Scientist: The target is a nucleotidyltransferase domain protein: MQSAVREKSYGSVKTFWLDRDYIDRQLEGAVGILRTDPNVQRIVLFGSFAEGRAVPGSDVDILIVLKADPRRFVDRIRHFLDAFSEIGIAADVFPYTTDELDNPLVKTALQTGKVLFER

The starting design is a 76-residue minibinder: SNMRVKYILNAGDYRLEIVHDEEKDDILIYAFDRDTGEFVLKFKATYKNAKDILKKAEKVLKIKIKNFDKVLKAIT

Predicted complex (target, then binder):
Amino acid sequence: MQSAVREKSYGSVKTFWLDRDYIDRQLEGAVGILRTDPNVQRIVLFGSFAEGRAVPGSDVDILIVLKADPRRFVDRIRHFLDAFSEIGIAADVFPYTTDELDNPLVKTALQTGKVLFER
Amino acid sequence: SNMRVKYILNAGDYRLEIVHDEEKDDILIYAFDRDTGEFVLKFKATYKNAKDILKKAEKVLKIKIKNFDKVLKAIT
Repeated sequence: MQSAVREKSYGSVKTFWLDRDYIDRQLEGAVGILRTDPNVQRIVLFGSFAEGRAVPGSDVDILIVLKADPRRFVDRIRHFLDAFSEIGIAADVFPYTTDELDNPLVKTALQTGKVLFER
Repeated sequence: SNMRVKYILNAGDYRLEIVHDEEKDDILIYAFDRDTGEFVLKFKATYKNAKDILKKAEKVLKIKIKNFDKVLKAIT
């Protein structure tokens, strides 16, 4: 897995930045995989990455809205997380069904996030 | 984590957050765009090199830190 965090040393000081183009391309790849699942209704990037505040060490936060999913929440996470394994940054995936959207995290993600895909 | 924000300042087009990682004894500077809040660059050095990290931030970001000696004293 290629890291999306770039670094350069200047004597006693190291500098770090995020390769945003690489992250965007890898997110597009993950969206391409997930949109083939008809159960997936919407994919939303939120949190620090959506707001441009992300730093080296930040996680990518992804809301996935599903039509239905009888799996336990943790089993949904395991299932969907694999699509984000190649972005070079740790990902947090939040796979909720349309019946489960009444919670503060989802409300924030829908209000401040960036929609990557909507059916 | 033992990440403690020691100082926050605006310099030129940037907001700088200066952080002490007490576990590793590192000093860090996170630079954000002052107007949009977008992250720009992170600097890291060992804590004893606090002057070097401030100087490098000035050079790389093309800014001048007002009250440099006061800022240095506040973070060390």

How does it sit on the target?

Colleague: All structures and binding effects here are computed, with none tested experimentally. The binder's fourth strand pairs with a target strand, its K42 and K44 making backbone hydrogen bonds with target F16 and K14. Along it, L41 rests against target W17, F43 against V13 and T15, and A45 against V13.

In the preceding loop, binder F39 bonds backbone to backbone with target G52 and nestles against A54, V55 and P56. Binder Y30 and F32, on the third strand, also touch V55. The binder's first helix meets target Y10, S12 and V13.

Scientist: What does F39->L/K56->M do?

Colleague: It is predicted to weaken binding. Leucine removes the aromatic ring lying against target A54, V55 and P56, while methionine replaces a helix lysine touching target Y10 and V13. The variant cannot be placed reliably, so its contacts are unknown.

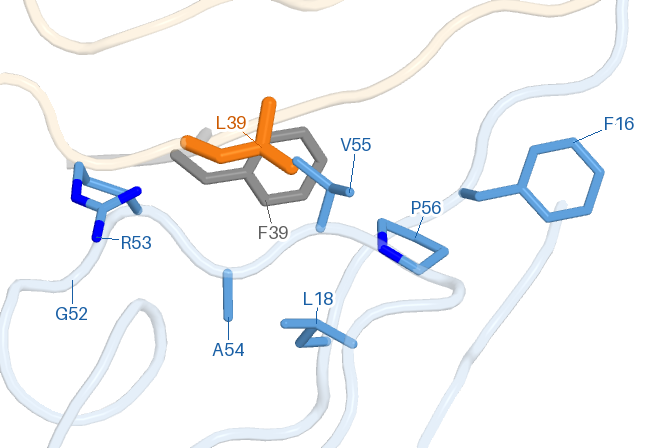
F39->L overlaid on the earlier pose near target A54, V55 and P56, with the old side chain gray, the new one orange and target residues blue. Here and below, any dashes link polar atoms that lie close in one sampled model; the text goes by what most predictions agree on, which may be fewer bonds.

Scientist: And F39->Y/F43->Y?

Colleague: This is a poorer predicted binder than the start. Both rings gain a hydroxyl, which may be costly to bury beside target V55 or V13, though there is no dependable pose to confirm that.

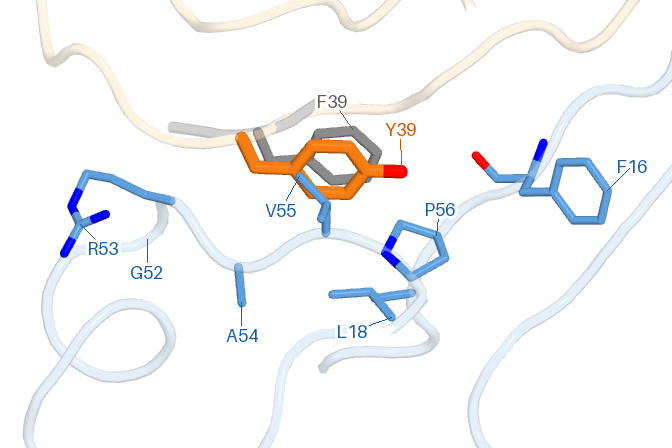
F39->Y overlaid on the earlier pose, with target A54, V55 and P56.

Scientist: How does E38->R/F39->V fare?

Colleague: It is expected to reduce affinity sharply. The loop reverses a charge beside target G52 and trades its ring for a small branched side chain. Lost packing is plausible, but the variant's placement is uncertain.

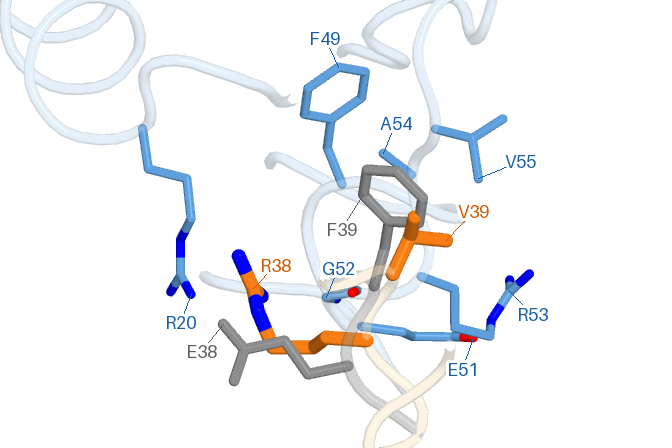
E38->R/F39->V overlaid on the earlier pose, with target R20, G52 and V55.

Scientist: What about T46->P?

Colleague: It is predicted to strengthen binding greatly and becomes the current lead. Threonine on the fourth strand only grazes target S12, whereas proline settles against it. Binder N49 loses its packing with S12, and D52 its hydrogen bond. The contacts alone hardly explain so large a gain; proline may also help by restricting the backbone.

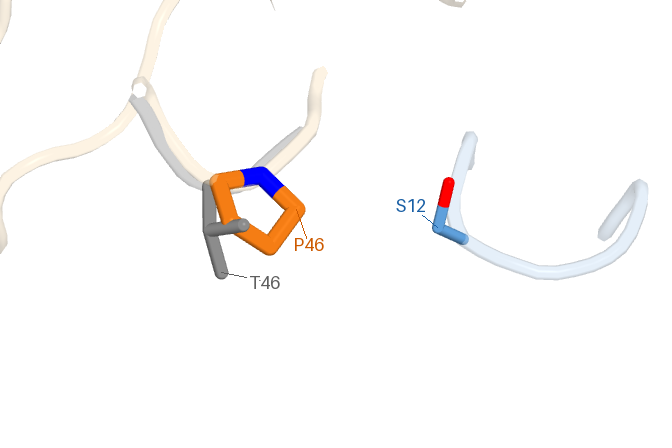
T46->P beside target S12.

Scientist: With P46 in place, what does Y30->W/L41->V do?

Colleague: Predicted binding is much weaker. Tryptophan still touches target V55, but the shorter valine scarcely reaches target T15 and W17, which leucine covers. Binder F32 also loses V55, and F39 loses A54 and its bond to G52. Either mutation could contribute.

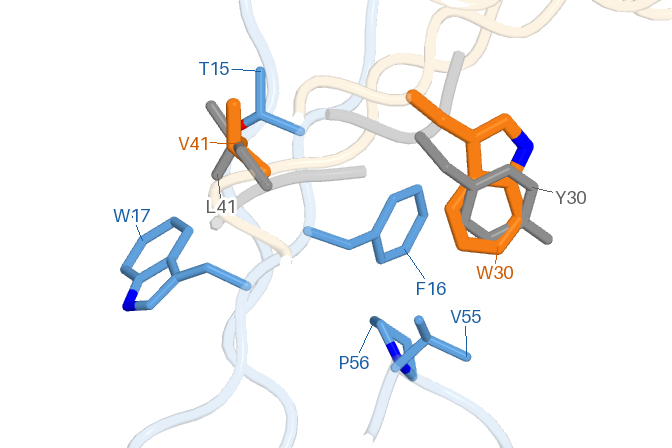
Y30->W/L41->V with target T15, W17 and V55.

Scientist: And E38->H/F39->L?

Colleague: That is a far poorer predicted binder than the current lead, with no trustworthy pose. In the lead, E38 touches target G52 and F39 spans R53 through P56. Leucine may fit that stretch less well than a flat ring, although histidine's effect cannot be separated.

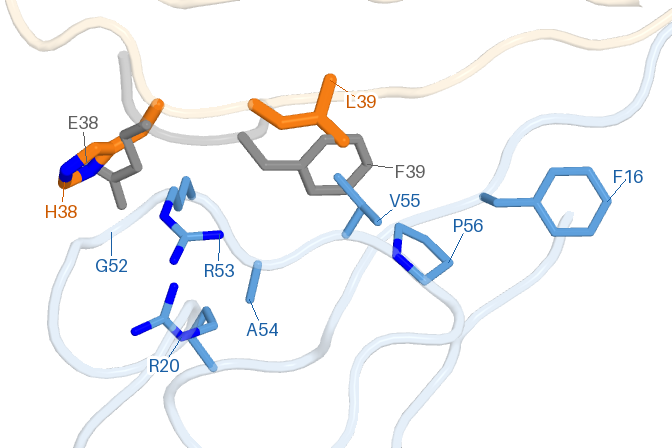
E38->H/F39->L with target G52 through P56.

Scientist: What happens with E38->R/L41->I?

Colleague: The pair is expected to enhance affinity, and both mutations join P46 in the current lead. Arginine keeps the contact with target G52, and isoleucine those with T15 and W17. Binder F39 gains target L18, while K42 loses P56. Isoleucine's preference for strands may help, but neither mutation is tested alone.

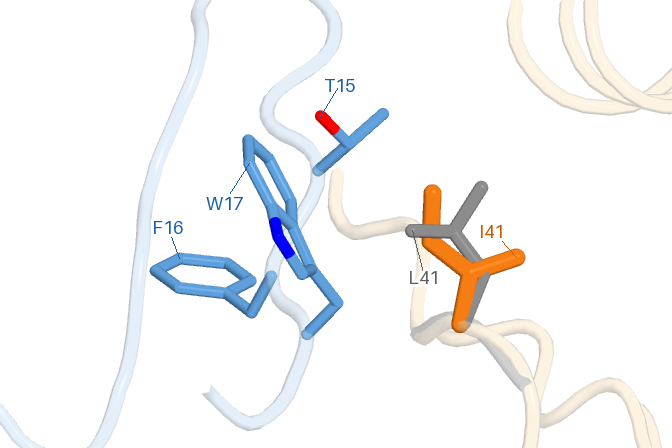
L41->I with target T15, F16 and W17.

Scientist: How about I41->K/N49->M?

Colleague: It is predicted to weaken binding considerably. Lysine keeps target T15 but loses W17. Loop residue 49 moves closer to target S12 as methionine, and binder V60 picks up Y10. Those gains apparently cannot offset replacing a hydrophobic partner for W17 with a charged one.

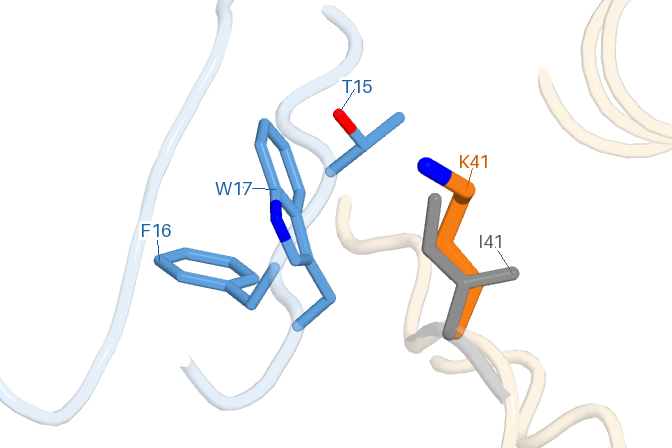
I41->K with target T15, F16 and W17.

Scientist: What does F32->A/D52->N give?

Colleague: A poorer predicted binder. Alanine no longer reaches target V55, while helix position 52 only brushes target S12 and V13 with either side chain. The lost V55 contact is the visible difference, but shrinking a strand residue or removing a helix charge could matter in other ways.

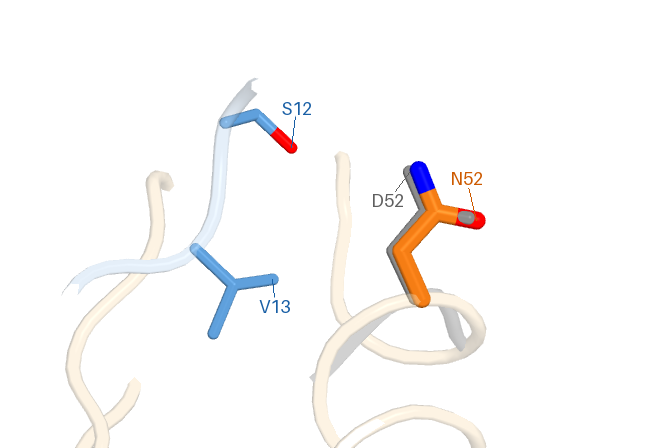
D52->N near target S12 and V13.

Scientist: And F43->S/A45->M?

Colleague: Expected affinity falls steeply, and no reliable pose emerges. Serine removes the ring covering target V13 and T15, while methionine adds bulk where alanine sits against V13. The pair might leave a gap in one place and crowd another.

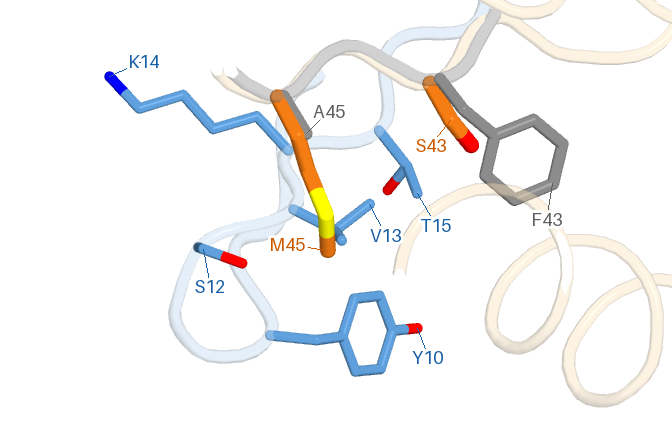
F43->S/A45->M overlaid on the earlier pose, with target V13 and T15.

Scientist: What does F39->Y do by itself?

Colleague: It is predicted to weaken binding greatly. In the current lead, F39 lies against target L18, A54, V55 and P56, with its backbone bonded to R20 and G52. The variant has no dependable placement. Since only a hydroxyl is added, this site probably lacks room or a polar partner for it.

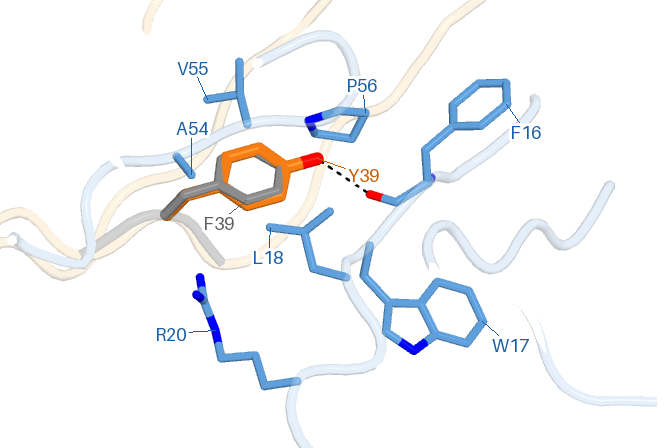
F39->Y among target L18, R20, A54, V55 and P56.

Scientist: How does K42->N/N49->P compare?

Colleague: It is a much poorer predicted binder. Asparagine preserves the backbone bond and packing with target F16 and adds P56, but proline loses the faint contact with S12. Binder F39 also loses target L18, and I53 loses V13. Asparagine's weak strand preference, or proline reshaping the loop, could be responsible.

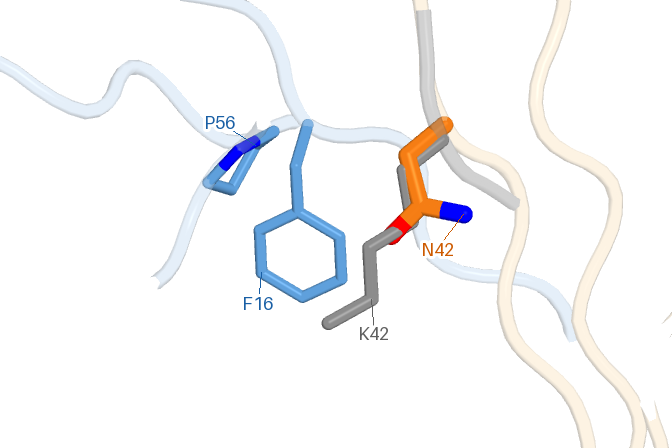
K42->N with target F16 and P56.

Scientist: What about F43->N/K44->M?

Colleague: This is expected to reduce affinity substantially. Methionine keeps lysine's backbone bond to target K14 and its contact with F16. Asparagine still touches V13 but exchanges packing against T15 for a hydrogen bond, and binder I41 loses W17. A polar bond seems a poor substitute for the ring's broad surface.

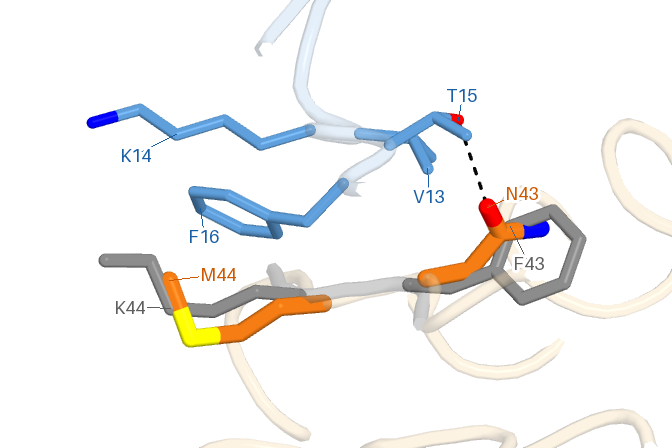
F43->N/K44->M along target V13 through F16.

Scientist: And K42->L/K56->V?

Colleague: It is a better predicted binder, so both mutations enter the current lead. Leucine retains the backbone bond and packing with target F16 and adds P56. Valine keeps target Y10 and V13, and binder V60 gains Y10, though P46 loses S12. Both lysines face largely nonpolar partners, so hydrophobic replacements plausibly suit them, with the credit unresolved.

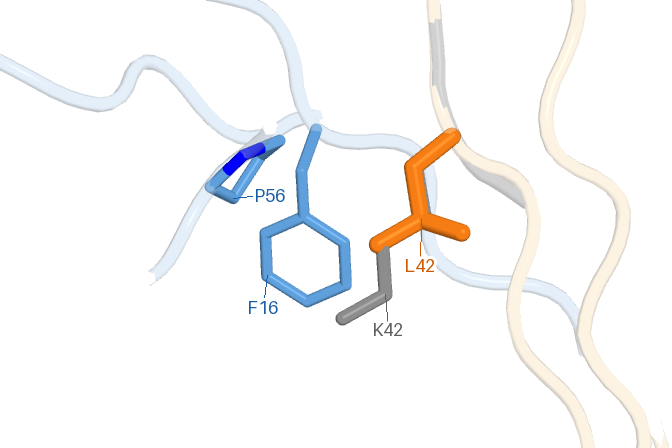
K42->L with target F16 and P56.

Scientist: What does F32->I do?

Colleague: Predicted binding is essentially unchanged, and the lead keeps F32. Isoleucine gives up target V55, and binder R38 loses a contact with target R20. The ring's contact with V55 therefore looks dispensable, so its loss alone probably does not explain F32->A/D52->N.

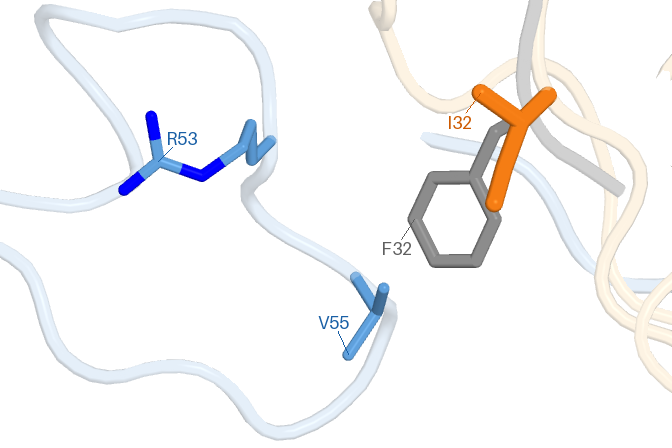
F32->I near target R53 and V55.

Scientist: How about F39->D/L42->Y?

Colleague: It is predicted to weaken binding severely. Tyrosine maintains leucine's contacts with target F16 and P56. Aspartate forms a salt bridge with target R20 and still touches A54, but loses R53, V55, P56 and the backbone bonds to R20 and G52. Charge pairing apparently cannot replace what phenylalanine provides.

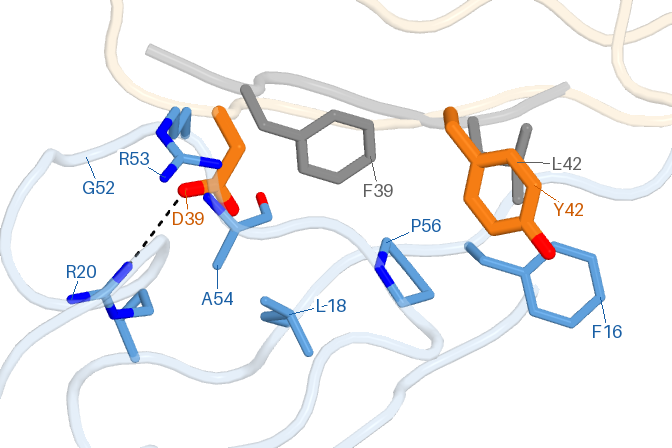
F39->D/L42->Y with target F16, R20, A54 and P56.

Scientist: And L42->I/K44->E?

Colleague: Affinity is expected to drop. The backbone bonds survive, and glutamate still touches target F16, but isoleucine loses its F16 packing while keeping P56. Binder F32 also leaves target V55. Branching nearer the backbone may cover F16 less well, though the charge reversal could contribute.

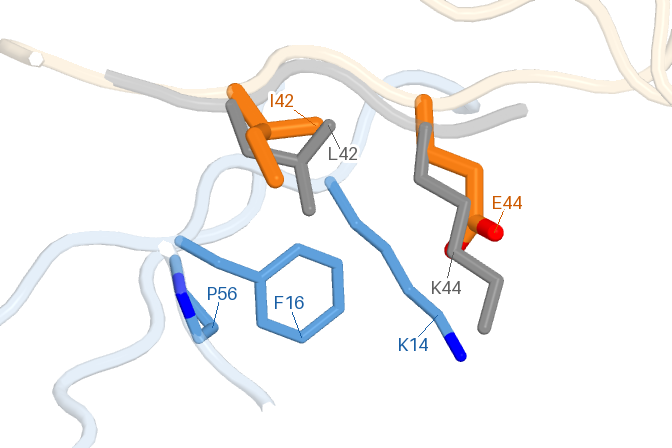
L42->I/K44->E with target K14, F16 and P56.

Scientist: Which design is best overall?

Colleague: The one carrying E38->R/L41->I/K42->L/T46->P/K56->V, a far better predicted binder than the start, with a confidently modelled interface: SNMRVKYILNAGDYRLEIVHDEEKDDILIYAFDRDTGRFVILFKAPYKNAKDILKVAEKVLKIKIKNFDKVLKAIT

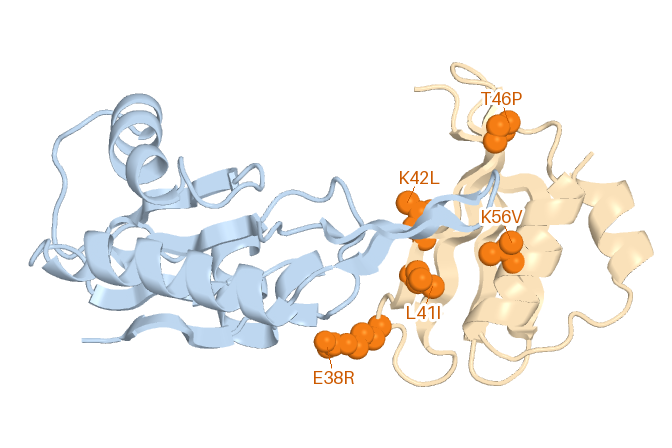
The final complex, with the target pale blue, the binder pale orange and side chains that differ from the start as orange spheres.

Scientist: What does this target want from a binder?

Colleague: The predictions favor a strand whose positions 42 and 44 pair with the backbone of target F16 and K14, surrounded by well-fitted hydrophobic side chains. On the binder, that means isoleucine at 41 for target T15 and W17, leucine at 42 for F16 and P56, phenylalanine at 43 for V13 and T15, and a small alanine at 45. Helix residues I53, V56 and V60 extend the cover over target V13 and Y10.

The clearest evidence, from single mutations, supports phenylalanine at binder position 39 and proline at 46, while 32 tolerates isoleucine. The other tested preferences rest on paired mutations. Binder R38 in particular is not shown to help by itself, and it sits near the like charge of target R20.

The predictions argue against adding a hydroxyl or removing the ring at 39, short or charged residues at 41, and small polar residues at 43. Here, variants that trade hydrophobic packing for a hydrogen bond or salt bridge are expected to bind less well.